# Fitting a helical minibinder to the strands of a PilZ domain

A leucine on a β-strand, lying close to a pair of aspartates, gave this site its character: a hydrophobic foothold with negative charge right beside it. The target was a PilZ domain-containing protein from Gammaproteobacteria, and the binder a 91-residue miniprotein.

Target: MTHNCSKEHDRELERHIINGDVDVYDSLRDMYVGRLVNIHTQGLMVMGDLSLEEDRLYTLDLHLPEPVNDQMVIHLGVDCLWTREADLAGKYWIGFSIIDASSQALQSIQALVERLGESY

Starting binder: MKGISLEAQVAIKAEMGAAAERFMNGESKRNQVRRDYVRIARKYGMLAENLKEVLAEFRREHSGPAAERMAPVMEELIKMMAVPDPVYAAQ

All structures and binding changes described here came from prediction rather than experiment.

The leucine was target Leu57, and its neighbors were Asp55 and Asp79. The binder's helix 2 faced these aspartates and continued over target Ile99 to Asp100. Helix 4 crossed Leu57 and Gly77 and ran toward target His75.

## Trial 1: M80F

M80F underperformed the starting design in silico. Met80, in helix 4, had lain across target Gly77, Ile99 and Asp100. The phenylalanine reached Leu57 and Thr59 but left Ile99, while binder Leu77 lost Leu57 and Glu76 lost its hydrogen bond to that residue's backbone. The rigid ring probably disturbed the seating of the helix.

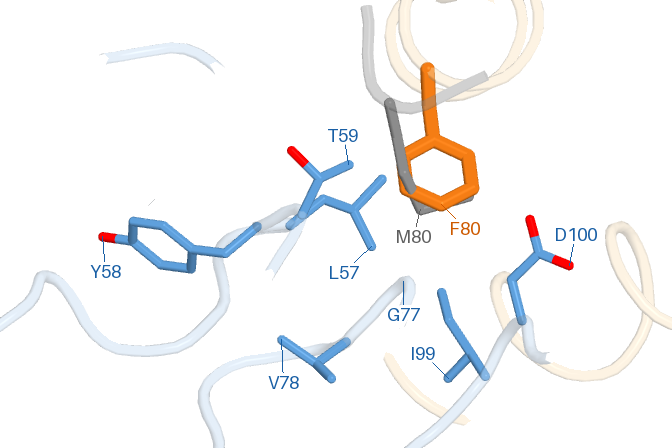
M80F near target Leu57, Gly77 and Ile99, with the old side chain in gray, the new one in orange and target residues in blue. Throughout, dashed lines are the polar contacts of just the one model drawn; a bond that most other predictions lack is treated as absent in the text.

## Trial 2: R35A/E76I

R35A/E76I scored far below the starting design. In helix 2, Arg35 had hydrogen-bonded to target Ser97 and the Ile98 backbone. In helix 4, Glu76 had rested against target Arg56 and Leu57. Neither replacement could form side-chain hydrogen bonds, but the model found no reliable placement for the binder, and the two effects could not be separated.

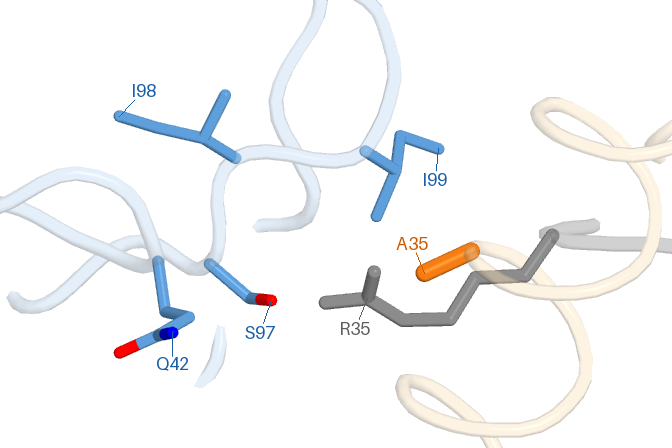
R35A beside target Ser97, Ile98 and Ile99.

## Trial 3: L77F/V83N

L77F/V83N was predicted to impair binding severely. Both positions lay in helix 4, where Leu77 had touched target Leu57 and Val83 had nestled among target Ser27, Leu28, Thr59 and His75. One change added bulk and the other polarity. The modelled complex was too uncertain to show which mattered.

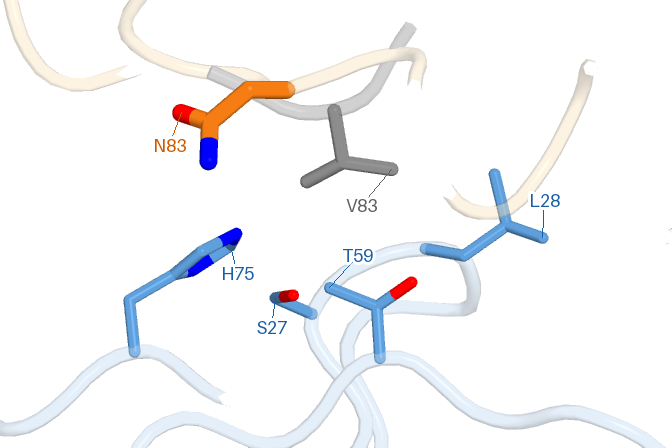
V83N laid onto the earlier design's pose, with target Ser27, Leu28, Thr59 and His75.

## Trial 4: E76T

E76T fell far below the starting design in silico, with no dependable binding mode. A short, β-branched threonine is poorly suited to a helix and probably could not reproduce the glutamate's reach to target Arg56 and the Leu57 backbone. This change alone was enough to unsettle the predicted interface.

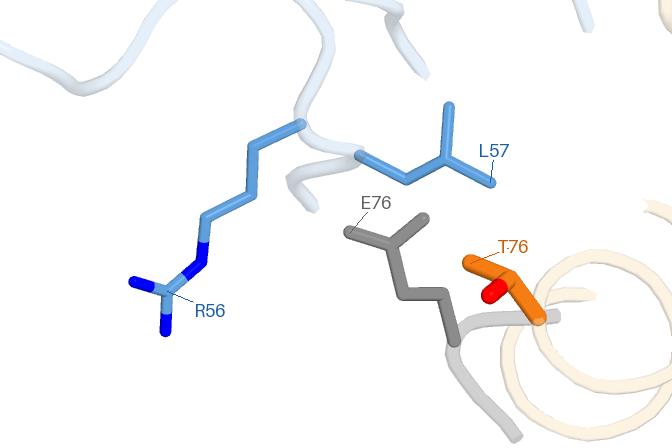
E76T next to target Arg56 and Leu57.

## Trial 5: N31R

N31R outperformed the starting design in silico and became the current lead. Asn31, in helix 2, had hydrogen-bonded to target Asp79, and the arginine made a salt bridge there instead. A long cation plausibly suited this acidic patch better, even though binder Arg35 lost its bond to the target's Ile98 backbone.

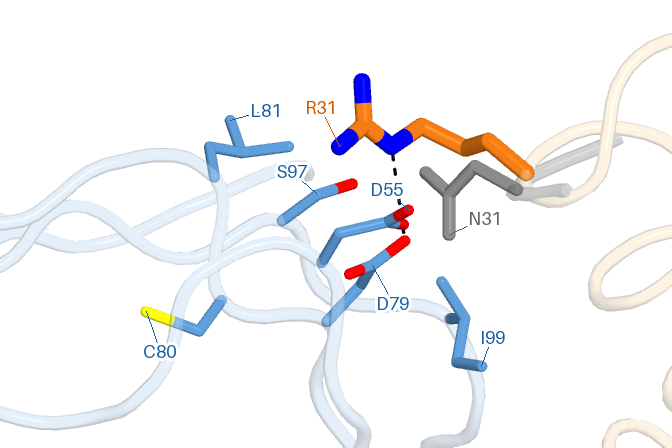
N31R among target Asp55, Asp79, Cys80 and Leu81.

## Trial 6: R34M/M80F

R34M/M80F was predicted to destabilize the complex greatly relative to the current lead. Arg34, in helix 2, had formed salt bridges with target Asp55 and Asp79, bonded to the Asp55 backbone and leaned on Leu57. Methionine kept only the Leu57 contact. Phe80 again left Ile99, and binder Leu77 again lost Leu57. The missing charge probably added to the ring's cost, although R34M was not tested alone.

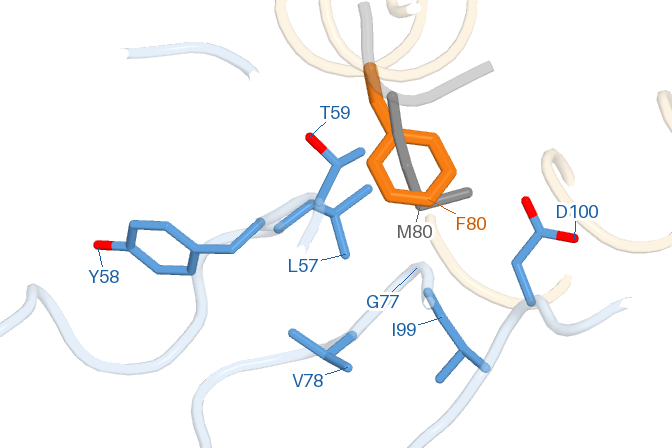
M80F, from the R34M/M80F variant, with target Leu57, Tyr58, Thr59 and Gly77.

## Trial 7: R35K

R35K scored about level with the current lead and was not kept. Lysine gave up the hydrogen bond to target Ser97 but still lay against Ile99. That bond therefore seemed dispensable, at least with a long, positive side chain in place.

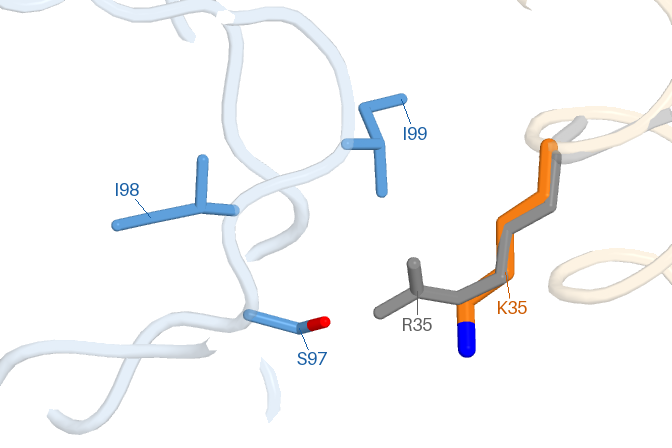
R35K alongside target Ser97, Ile98 and Ile99.

## Trial 8: D85N

D85N was predicted to impair binding relative to the current lead. Asp85, late in helix 4, had sat against target His75, which the asparagine only grazed. Nearby, binder Val83, Pro86 and Val87 lost target Ser27, Asp61 and Gln71, respectively. Since the two side chains are nearly the same shape, the charge may have helped position this end of the binder.

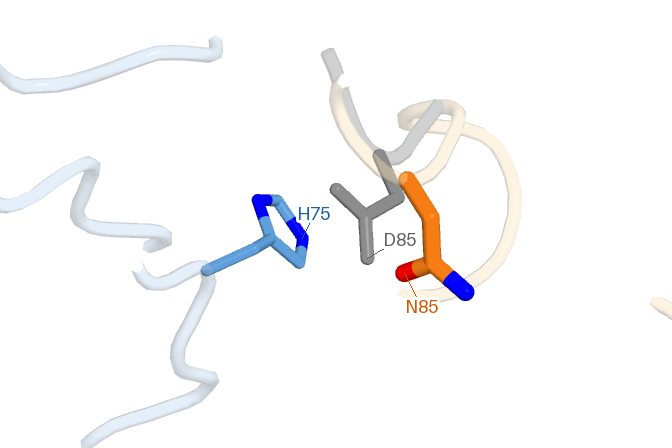
D85N near target His75.

## Trial 9: V38T

V38T scored below the current lead. Val38, in helix 2, had touched target Ile99 and Asp100, whereas threonine retained only Asp100. A hydroxyl in place of a methyl was probably a poor match for the hydrophobic isoleucine.

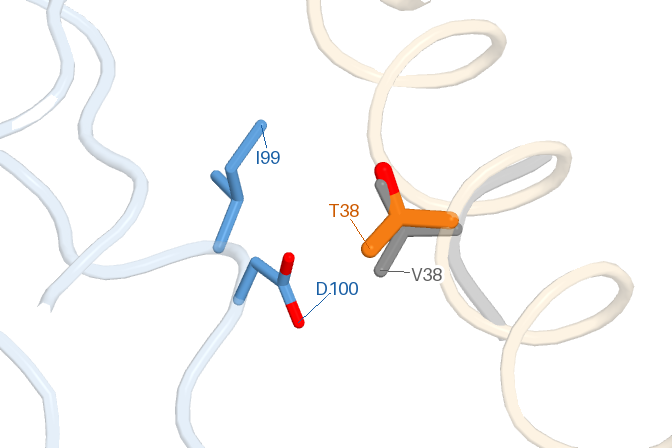
V38T opposite target Ile99 and Asp100.

## Trial 10: R34K

R34K was predicted to stabilize the complex and was carried forward with N31R. Lysine preserved the arginine's interactions with target Asp55, Asp79 and Leu57, so its own contacts did not explain the gain. Binder Arg30 added a hydrogen bond to the Asp55 backbone, though it also approached the like-charged target Arg56, and Arg31 settled against Asp55. The slimmer lysine may have given these neighbors room.

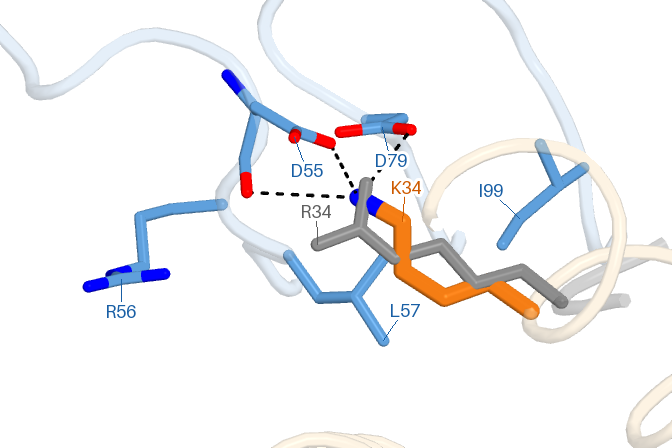
R34K with target Asp55, Leu57 and Asp79.

## Trial 11: M80L

M80L underperformed the current lead in silico. Leucine kept the methionine's contacts with target Leu57, Gly77 and Asp100 and added Thr59, while binder Pro86 lost target Asp61. The contacts offered no clear explanation. Taken with the phenylalanine result, this suggested that a flexible, unbranched chain fitted best over the glycine.

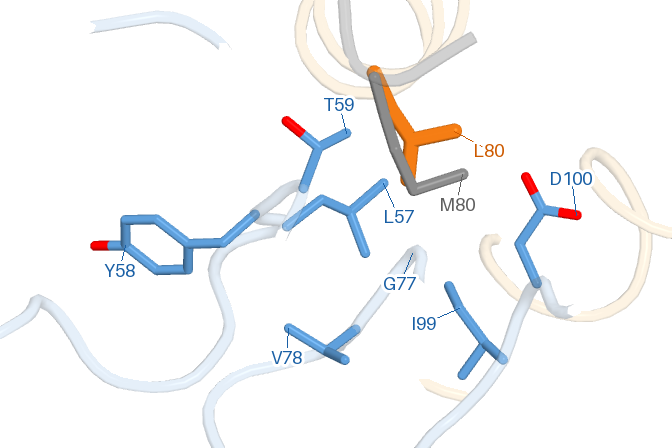
M80L over target Leu57, Thr59, Gly77 and Asp100.

## Trial 12: V83N

V83N left predicted binding essentially unchanged, and the current lead stayed. In place of the valine's packing, Asn83 hydrogen-bonded to target Ser27 and, through its backbone, to His75. The binder's tail shifted from target Gln71 and Val73 toward Ser102 and Gln104. This tolerance cast suspicion on L77F in trial 3, although the background had since changed.

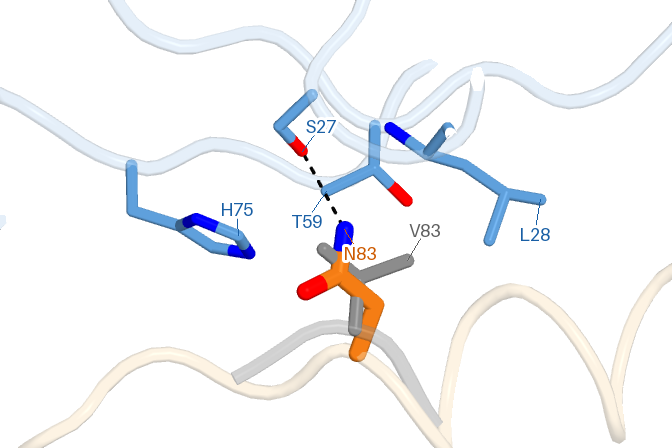
V83N among target Ser27, Leu28, Thr59 and His75.

## Trial 13: R35M/E76L

R35M/E76L scored far below the current lead. Met35 touched target Ile99 much as the arginine had. Leu76 stayed against target Leu57 but lost the glutamate's backbone hydrogen bond and the salt bridge to Arg56 seen in this lead. Given trial 4, position 76 was the likelier cause, though losing the charge at 35 may also have counted.

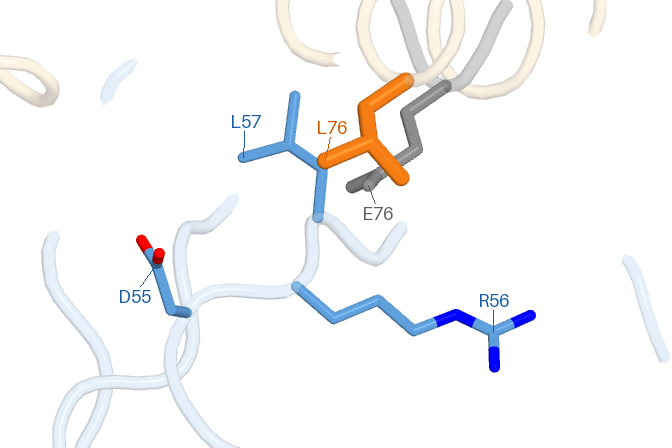
E76L, from the R35M/E76L variant, beside target Asp55, Arg56 and Leu57.

## Trial 14: R31T

R31T was predicted to destabilize the complex sharply. In the current lead, Arg31 paired with target Asp79, bonded to the Cys80 backbone and lay against Asp55 and Leu81. Threonine scarcely reached Asp79, and binder Arg30 and Lys34 lost their bonds to the Asp55 backbone. As in trial 5, length and positive charge appeared to matter here.

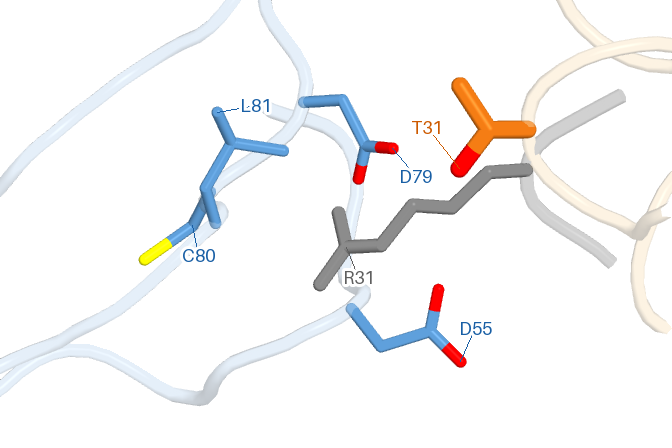
R31T facing target Asp55, Asp79, Cys80 and Leu81.

## Trial 15: P86D

P86D underperformed the current lead in silico. Pro86, near the end of helix 4, had rested on target Asp61, Val73 and His75, but the aspartate found no lasting partner. Loss of the ring's packing, or repulsion from Asp61, could have accounted for this.

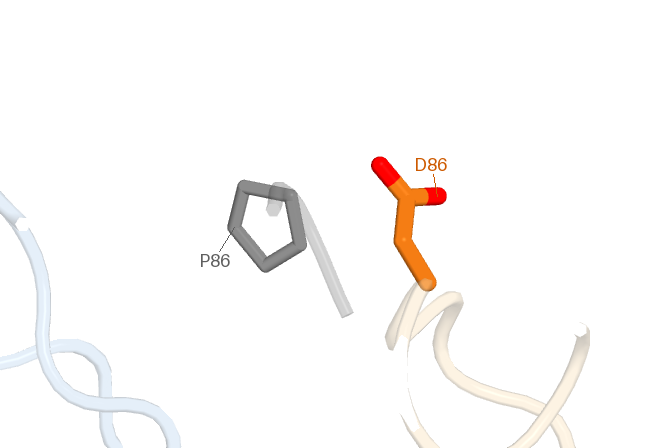
P86D, with the old binder laid onto the new pose and no target residue close enough to draw.

## Trial 16: V38A/P84M

V38A/P84M was predicted to improve binding over the current lead, and both changes were kept. Ala38 held on to target Ile99 but released Asp100. In helix 4, Pro84 had only brushed target His75, whereas Met84 stretched across His75, Leu76, Gly77 and Asp100. Binder Met80 gained target Thr59 and Ile99, while Arg31 lost its Asp79 salt bridge and Val83 left Ser27 and His75. The added packing was a plausible source of the gain, but neither change was isolated.

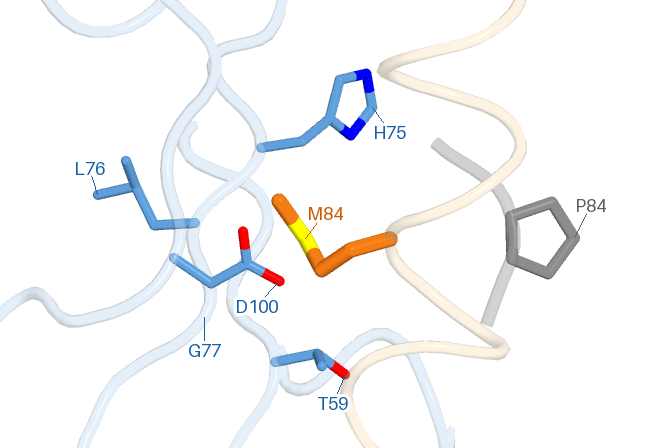
P84M, with the old binder laid onto the new pose, near target His75, Leu76, Gly77 and Asp100.

## What the target wants from a binder

The best design carried N31R/R34K/V38A/P84M. It scored far above the starting design, with a confidently predicted interface.

Final binder: MKGISLEAQVAIKAEMGAAAERFMNGESKRRQVKRDYARIARKYGMLAENLKEVLAEFRREHSGPAAERMAPVMEELIKMMAVMDPVYAAQ

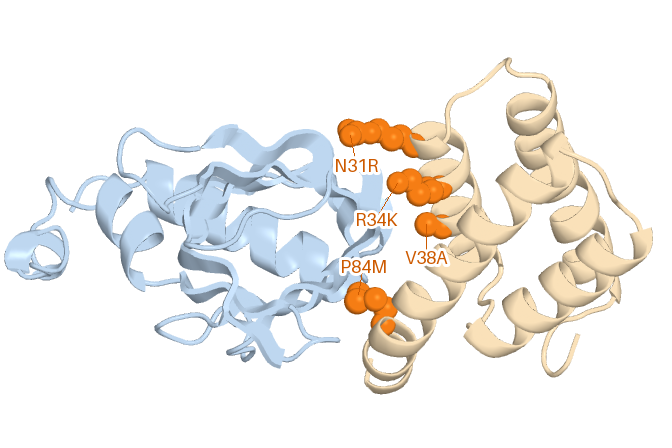
The whole final complex, with the target in pale blue, the binder in pale orange and side chains that differ from the start as orange spheres.

The predictions favored long, positive side chains facing target Asp55 and Asp79: arginine at binder position 31 and lysine at 34, supported by Arg30. In the final model, all of these paired with Asp55, and Lys34 also held Asp79. Over target Ile99, arginine or lysine served at 35 and a small nonpolar residue at 38, while binder Arg42 paired with Asp100.

On helix 4, the predictions favored glutamate at 76, reaching the target's Leu57 backbone, with binder Leu77 against the Leu57 side chain. Methionine was preferred at 80, over target Gly77, and the best design placed another beside it at 84. Position 83 accepted valine or asparagine, while Asp85 and Pro86 outperformed their replacements.

The changes to avoid, on these predictions, were a short neutral residue at 31, a ring or branch at 80, threonine at 38 and, above all, loss of Glu76. Removing the charge at 34 or 35 and enlarging Leu77 also looked risky, but these were seen only alongside other changes.